# Substitution analysis of a two-helix minibinder against a bacterial four helix bundle protein

## Target, starting design and interface

One isoleucine side chain lies at the centre of this site, on a target helix, and five side chains of the starting binder pack against it. The target is a four helix bundle protein from Bacteria, and the sequence shown may be one domain of it. The binder is a 63-residue minibinder. Every structure and every binding outcome below is computed by a structure prediction model; none is measured.

Target sequence: MRSHKDLVAWQAARASALAIHRHADRHWSPQRAAAFDQIRRASLSVQLNIAEGYASGVGARCRFHLRVAHGSAVETTELLEFLEDLGGAVIGMIPLSIKVQGLTYMLWKKSRR

Starting binder sequence: MSDEERRRLEEIIEEALEQANEIVEAYANPDNSPEARARRRRLTRRYFRFLREHDDLLVEGVQ

A model of the two together, with the target as the first chain:
Amino acid sequence: MRSHKDLVAWQAARASALAIHRHADRHWSPQRAAAFDQIRRASLSVQLNIAEGYASGVGARCRFHLRVAHGSAVETTELLEFLEDLGGAVIGMIPLSIKVQGLTYMLWKKSRR
Amino acid sequence: MSDEERRRLEEIIEEALEQANEIVEAYANPDNSPEARARRRRLTRRYFRFLREHDDLLVEGVQ
Repeated sequence: MRSHKDLVAWQAARASALAIHRHADRHWSPQRAAAFDQIRRASLSVQLNIAEGYASGVGARCRFHLRVAHGSAVETTELLEFLEDLGGAVIGMIPLSIKVQGLTYMLWKKSRR
Repeated sequence: MSDEERRRLEEIIEEALEQANEIVEAYANPDNSPEARARRRRLTRRYFRFLREHDDLLVEGVQ
């Protein structure tokens, strides 16, 4: 298949973003509102930048998007850890975010060619 | 890529996947003691160190 949807990194990023957005929808509170706004943006940014990097073909645009995807994955894990420390119930989403962080790292390093 | 290099790359990818699975299992453990949290962090640091140490081979294999 010739789509970004065949990439394990994209599949994991999409699963992570969906879980996070569903959690934020169900568990909104004033104490978490700012973190939920940021984590929605960060988690979706991973998925979207993988798709944009794939669509860009080999080159600097691809490298840029994959670097942004990896940085957004780092941010997503940081925000999940913050939310868990805040009182949480997000610990179950942390391991997938760590996997996404590693997968985007590998894609970004691949793109340096 | 030689057959030897391909086998080595496959072993490194399999190890990376196993380390990711160990992290998932560590978080699935209901024990939330300081020791359990430290173990999760230690496994996570090991995983990212492993990925960095094998950057050159992973770049070829992930493509």

The central residue is target Ile98. Binder residues Ile23 and Tyr27 reach it from helix 1, and Thr44, Tyr47 and Phe48 from helix 2. Tyr27 also covers target Ile91, Ile94 and Pro95. Further along, binder Leu51 and Leu58 pack on target Met106. The rim is more polar: binder Asp55 hydrogen-bonds to target Tyr105, and binder Gln63 to target Arg113.

Each mutant is compared with the reference, the best design so far. A mutant predicted to improve on the reference replaces it.

## p.Val59Asp

The p.Val59Asp substitution, near the end of helix 2, leaves predicted affinity about the same, and the starting design remains the reference. Val59 packs on target Lys109. Asp59 instead packs on target Arg112 and forms a salt bridge with it, while binder Gln63 loses its contacts with target Arg113. The new charge pairing is probably offset by the contacts given up.

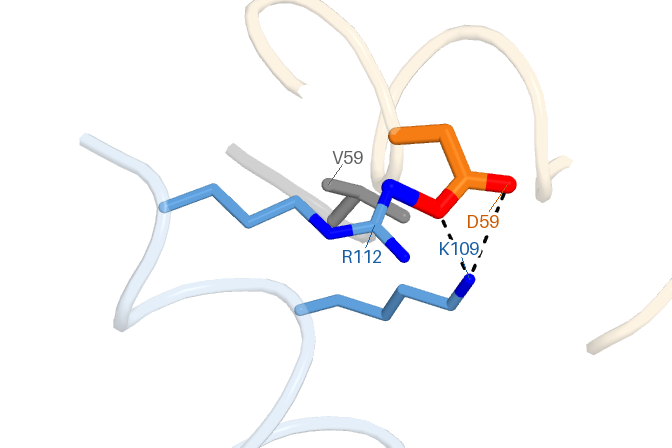
Close-up of p.Val59Asp with target Lys109 and Arg112 in blue, the old side chain in gray and the new one in orange. The close-ups each come from a single predicted structure, whose polar contacts are dashed; the text follows the consensus of the predictions, so the two can differ.

## p.Leu51Ser

With p.Leu51Ser, in the middle of helix 2, the mutant is predicted to bind more weakly, so the reference is unchanged. Leu51 packs on target Gly102, Tyr105 and Met106. The position of Ser51 against the target is not predicted with confidence, so no new contacts can be described. Serine is small and polar, and likely cannot replace the greasy surface that leucine offers.

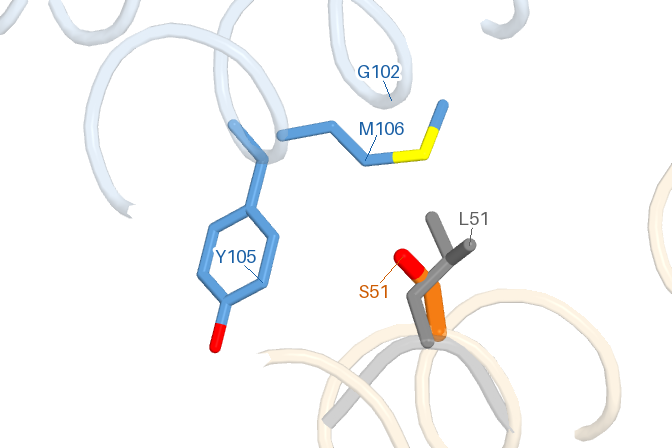
Close-up of p.Leu51Ser, laid onto the earlier design's pose, with target Gly102, Tyr105 and Met106.

## p.Asp55Thr

The p.Asp55Thr mutant shows no clear change in predicted affinity, and the reference is kept. Asp55 hydrogen-bonds to target Tyr105 and packs on target Lys109. Thr55 keeps only the packing, and binder Gln63 also loses its contacts with target Arg113. These losses would suggest a weaker design, so the contacts do not explain the unchanged prediction.

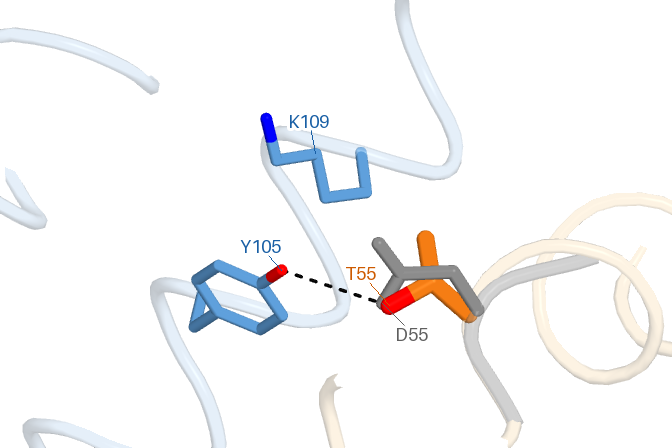
Close-up of p.Asp55Thr with target Tyr105 and Lys109.

## p.Asp55Glu

At the same position, p.Asp55Glu is also predicted to be level with the reference, which stays in place. Glu55 preserves the hydrogen bond to target Tyr105 and the packing on Lys109, and adds salt bridges with target Lys109 and Arg112. Binder Gln63 no longer packs on target Arg113. Why the extra charge pairs bring no predicted gain is not clear from the contacts.

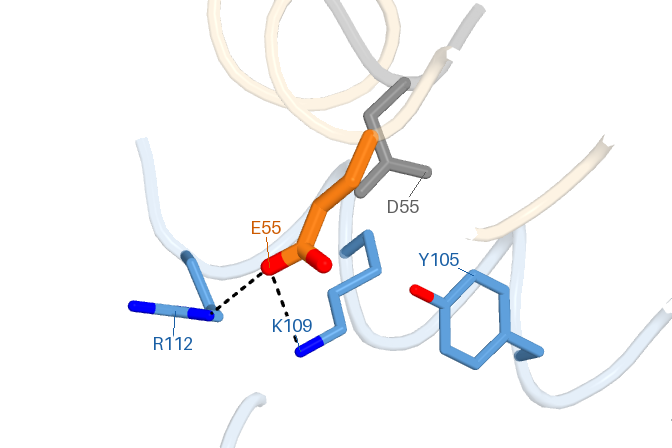
Close-up of p.Asp55Glu with target Tyr105, Lys109 and Arg112.

## p.Arg40Phe

The p.Arg40Phe substitution, early in helix 2, gives a predicted loss, and the reference does not change. Arg40 sits at the edge of the interface and makes only marginal contact with target Ile91. No reliable placement is predicted for Phe40. So slight an original contact does not account for the loss, and its cause remains open.

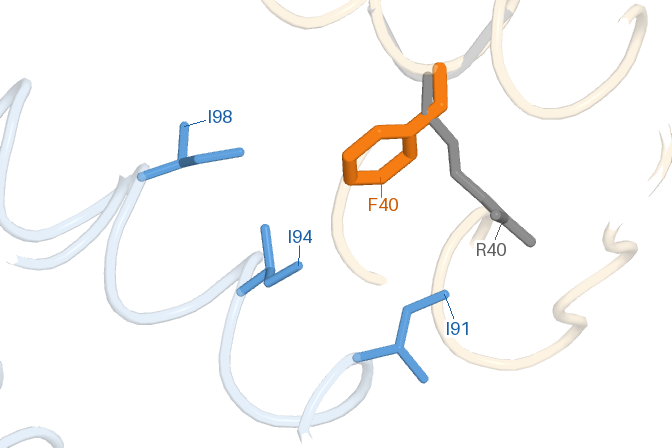
Close-up of p.Arg40Phe, laid onto the earlier design's pose, with target Ile91, Ile94 and Ile98.

## p.Phe48Asn

For p.Phe48Asn, on the target-facing side of helix 2, predicted affinity decreases; the reference stands. Phe48 packs on target Ile98 and Gln101. The model does not place Asn48 confidently. Asparagine is smaller than phenylalanine and polar, so it probably makes a poor partner for the hydrophobic side chain of Ile98.

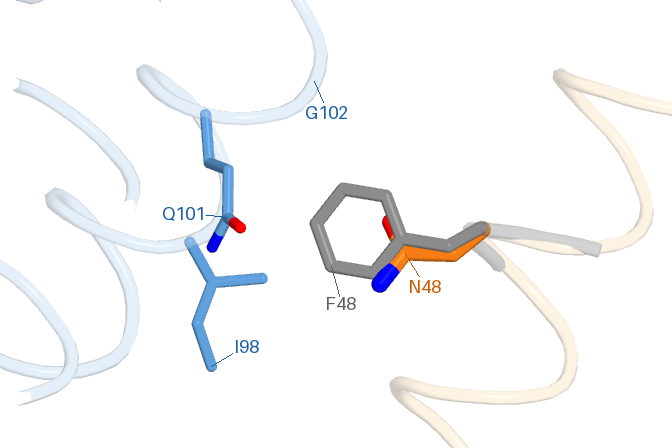
Close-up of p.Phe48Asn, laid onto the earlier design's pose, with target Ile98, Gln101 and Gly102.

## p.Tyr27His

The p.Tyr27His mutant is predicted to bind more weakly than the reference, which is retained. Tyr27, on helix 1, packs on four target residues: Ile91, Ile94, Pro95 and Ile98. His27 has no confidently predicted arrangement there. Histidine is also aromatic, but it is smaller and more polar, which likely suits this hydrophobic patch less well.

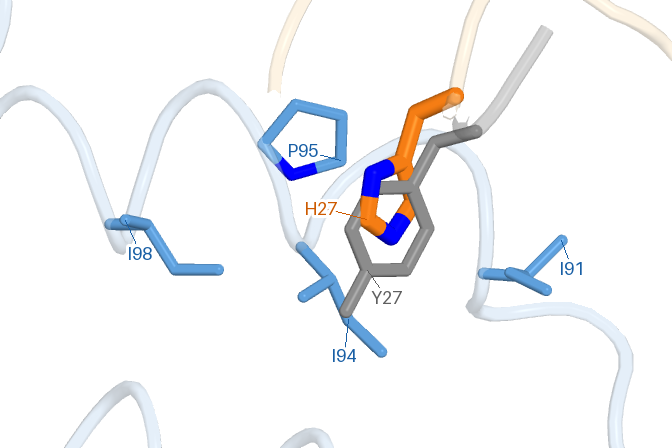
Close-up of p.Tyr27His with target Ile91, Ile94, Pro95 and Ile98.

## p.Tyr47Phe

With p.Tyr47Phe, on helix 2, predicted affinity increases, and this mutant becomes the reference. Tyr47 packs on target Ile98 and Gly102, and Phe47 packs on the same two residues. Binder Gln63 loses its contacts with target Arg113, yet the prediction still improves. The substitution removes one hydroxyl group, and a purely hydrophobic ring may suit the surroundings of Ile98 better.

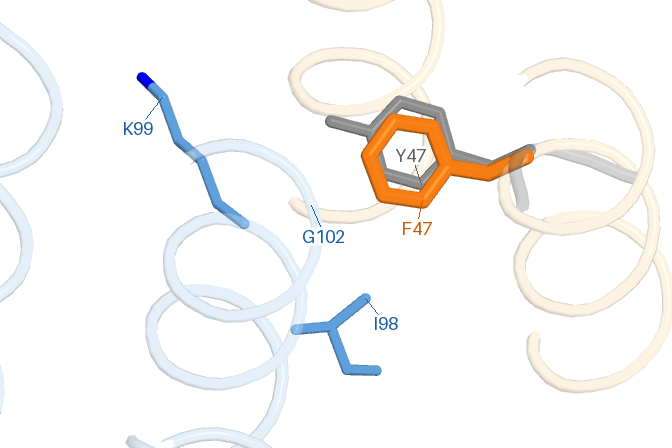
Close-up of p.Tyr47Phe with target Ile98, Lys99 and Gly102.

## p.Ala20Phe

The p.Ala20Phe substitution, on helix 1, produces a large predicted gain and is carried forward in the new reference. Ala20 packs only on target Lys99; Phe20 packs on target Pro95, Ile98 and Lys99.

The binder also shifts on the target. Binder Arg52 now packs on target Tyr105, Val59 on Lys110 and Val62 on Met106. In exchange, Ala16 loses Met106, Val24 loses Pro95 and Phe47 loses Gly102. The likeliest reason for the gain is the larger hydrophobic surface of phenylalanine, though the shift may contribute.

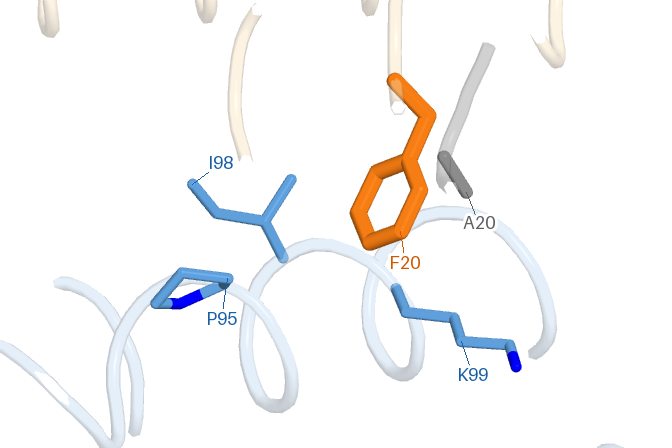
Close-up of p.Ala20Phe with target Pro95, Ile98 and Lys99.

## p.Glu10Ala + p.Ile12Leu

The double mutant p.Glu10Ala + p.Ile12Leu, in the first part of helix 1, is predicted to bind more tightly and becomes the reference. Neither position has a steady contact with the target before or after the change. The interface contacts therefore do not explain the gain, and the two substitutions cannot be credited separately.

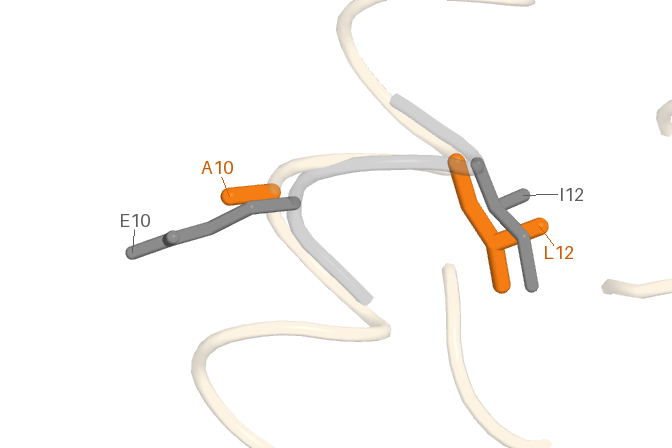
Close-up of p.Glu10Ala + p.Ile12Leu, with no target residue close enough to be drawn.

## p.Leu51Arg + p.Leu58Ala

Combining p.Leu51Arg + p.Leu58Ala on helix 2 causes a large predicted loss, and the reference is unchanged. In the reference, Leu51 packs on target Gly102 and Met106, and Leu58 also packs on Met106. Neither replacement is placed with confidence. One change introduces a positive charge and the other shortens a hydrophobic side chain; both plausibly weaken the cover over Met106, but their shares cannot be separated.

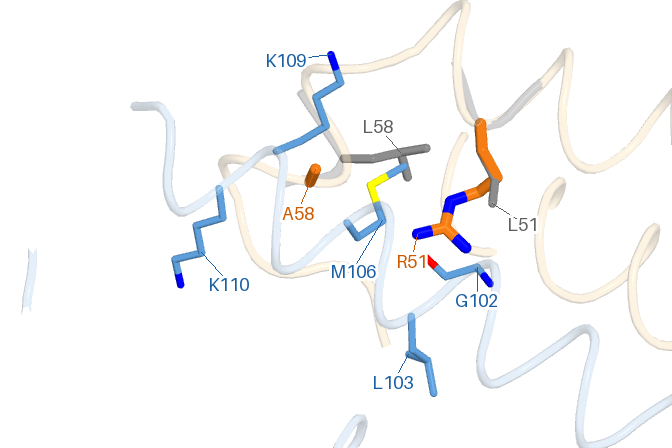
Close-up of p.Leu51Arg + p.Leu58Ala, laid onto the earlier design's pose, with target Gly102, Leu103, Met106, Lys109 and Lys110.

## p.Arg52His

The p.Arg52His mutant is predicted to match the reference, which remains as it was. Arg52, on helix 2, packs on target Tyr105, whereas His52 makes only slight contact with it. The packing of arginine on this tyrosine therefore seems to matter little to the prediction.

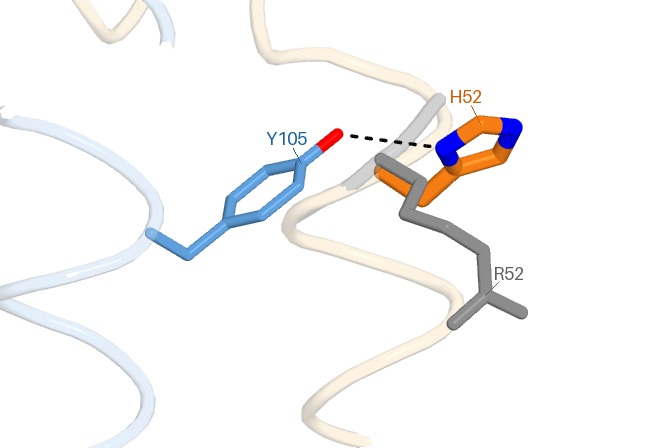
Close-up of p.Arg52His with target Tyr105.

## p.Asp56Ser + p.Glu60Leu

For p.Asp56Ser + p.Glu60Leu, near the end of helix 2, predicted affinity is essentially unchanged, and the reference is kept. The backbone of residue 56 hydrogen-bonds to target Arg113 with either side chain. Glu60 forms a salt bridge with Arg113, which Leu60 replaces with a slight contact. Binder Leu51 also loses its packing on target Met106. The salt bridge may be worth little here, but the paired design cannot prove it.

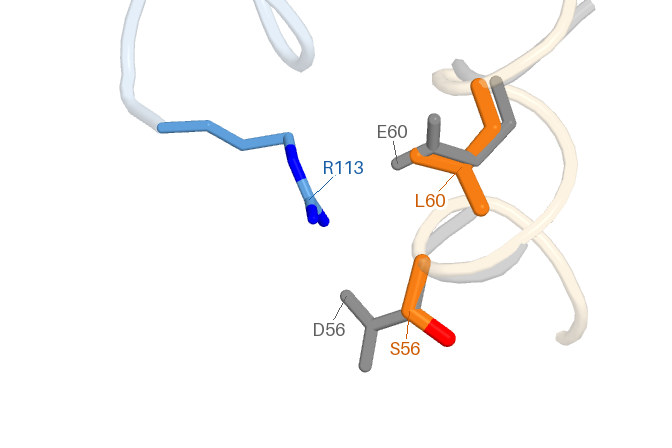
Close-up of p.Asp56Ser + p.Glu60Leu with target Arg113.

## p.Phe47Trp + p.Leu58Phe

The p.Phe47Trp + p.Leu58Phe mutant is predicted to bind more weakly, so the reference holds. Phe47 packs on target Ile98; Trp47 packs on Ile98, Lys99 and Gly102. Phe58 keeps leucine's packing on target Met106. The contact list grows while the prediction worsens, so the contacts do not explain the result. Added bulk may fit poorly, at one position or both.

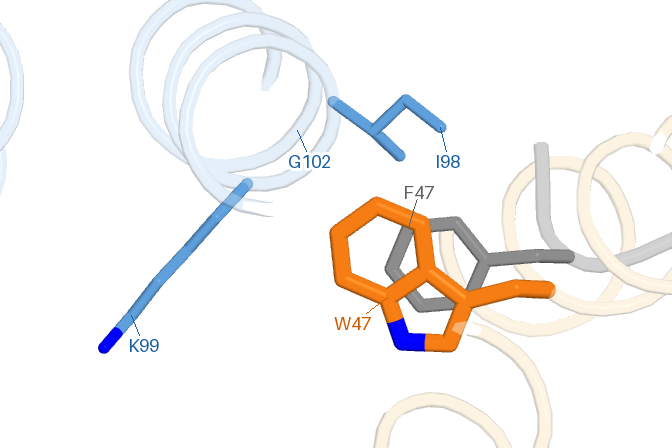
Close-up of p.Phe47Trp with target Ile98, Lys99 and Gly102.

## p.Phe47Gly + p.Val62Phe

Together, p.Phe47Gly + p.Val62Phe bring a large predicted loss, and the reference stays. Gly47 has no steady target contact, so the packing of Phe47 on target Ile98 disappears. In the loop after helix 2, Phe62 packs on target Leu103, Met106 and Leu107; it gives up Val62's packing on Lys110 but keeps the backbone hydrogen bond to that residue.

Elsewhere, binder Phe48 gains target Gly102 and Val59 gains Met106, but Phe20 loses Pro95 and Lys99, and Leu51 loses Met106. Losing the ring at position 47 is a plausible cause, though Phe62 may share in it.

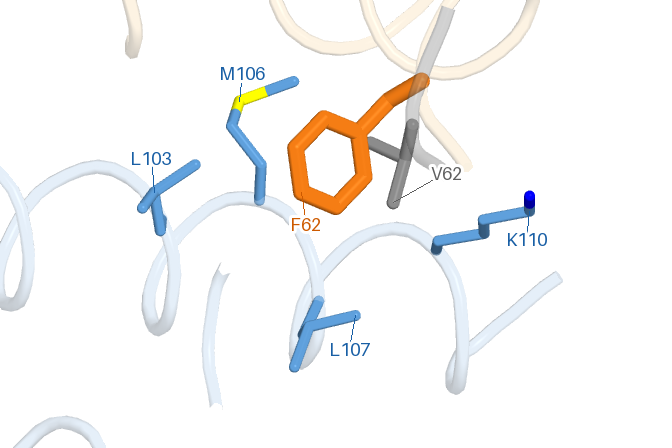
Close-up of p.Val62Phe with target Leu103, Met106, Leu107 and Lys110.

## p.Tyr27Phe + p.Phe48Tyr

The p.Tyr27Phe + p.Phe48Tyr mutant, with one change on each helix, shows about the same predicted affinity; the reference is retained. Phe27 keeps the packing on target Ile91, Ile94, Pro95 and Ile98. Tyr48 keeps the packing on target Ile98 and Gln101 and adds a hydrogen bond to Gln101. Both positions remain large and aromatic, which probably explains why so little changes.

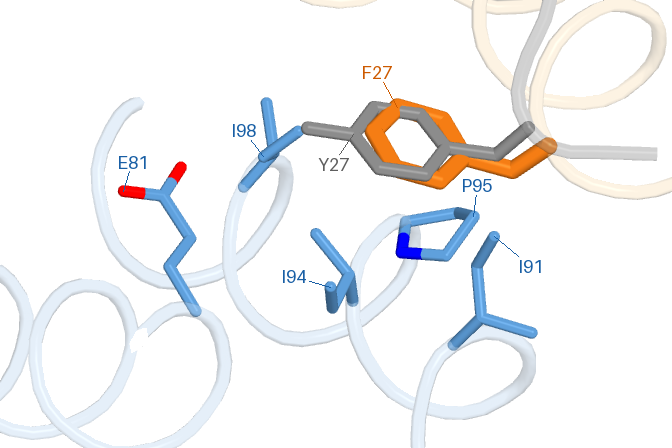
Close-up of p.Tyr27Phe with target Glu81, Ile91, Ile94, Pro95 and Ile98.

## p.Phe20Val + p.Phe48Trp

With p.Phe20Val + p.Phe48Trp there is a large predicted loss, and the reference is not replaced. Phe20 packs on target Pro95 and Lys99, while Val20 has no steady contact. Trp48 keeps target Gln101 and gains Gly102 and Tyr105, but loses Ile98.

Binder Val59 gains target Met106, while Tyr27 loses Ile98 and Val62 loses its packing on Lys110. Less cover over Pro95 and Ile98 is a reasonable explanation, but the two substitutions cannot be told apart.

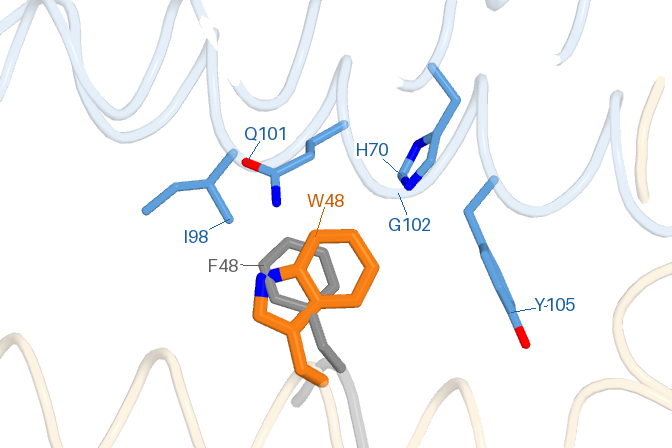
Close-up of p.Phe48Trp with target His70, Ile98, Gln101, Gly102 and Tyr105.

## Final design

The best design overall is the reference formed at p.Glu10Ala + p.Ile12Leu. It carries those two substitutions with p.Tyr47Phe and p.Ala20Phe, and its predicted gain over the starting design is large.

Final binder sequence: MSDEERRRLAELIEEALEQFNEIVEAYANPDNSPEARARRRRLTRRFFRFLREHDDLLVEGVQ

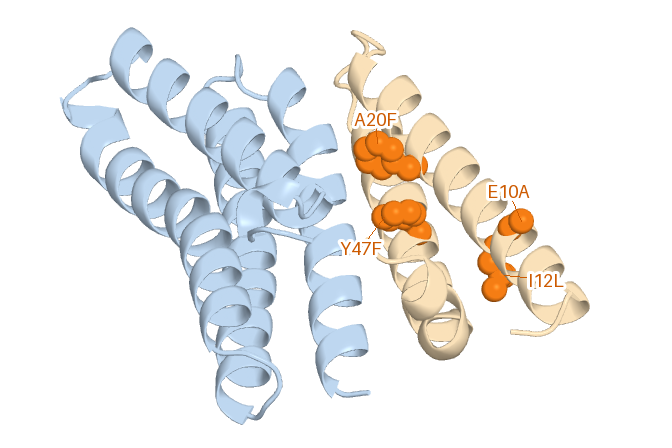
The whole final complex, with the target in pale blue, the binder in pale orange and the side chains that differ from the start as orange spheres.

## What this target wants from a binder

The predictions favor a continuous hydrophobic face across both binder helices, centred on target Ile98. On helix 1, position 20 favors phenylalanine over alanine, reaching Pro95 and Lys99. Position 27 favors a large aromatic: tyrosine is preferred to histidine, and phenylalanine appears to serve equally well, though it was tried only alongside another change.

On helix 2, position 47 favors phenylalanine over tyrosine. Glycine and tryptophan there both accompany predicted losses, each in a paired mutant. Position 48 favors phenylalanine over asparagine, and tyrosine seems tolerated. Position 51 favors leucine, facing Gly102 and Met106; serine is predicted to be worse, and arginine appears in a pair with a large predicted loss. Leucine at 58 is the safer choice, although its replacements were never tested alone.

The charged rim is more forgiving. Changes at positions 52, 55 and 59, and the pair at 56 and 60, leave predicted affinity about the same, even when salt bridges with target Arg112 or Arg113 come or go. The predictions therefore favor securing the hydrophobic centre before adding charge pairs at the edge. They also advise against small or polar side chains at the central positions, and against assuming that a longer contact list means a higher predicted affinity. Phenylalanine at position 40 is best avoided, and the predicted gain from positions 10 and 12 is worth keeping, although the contacts explain neither.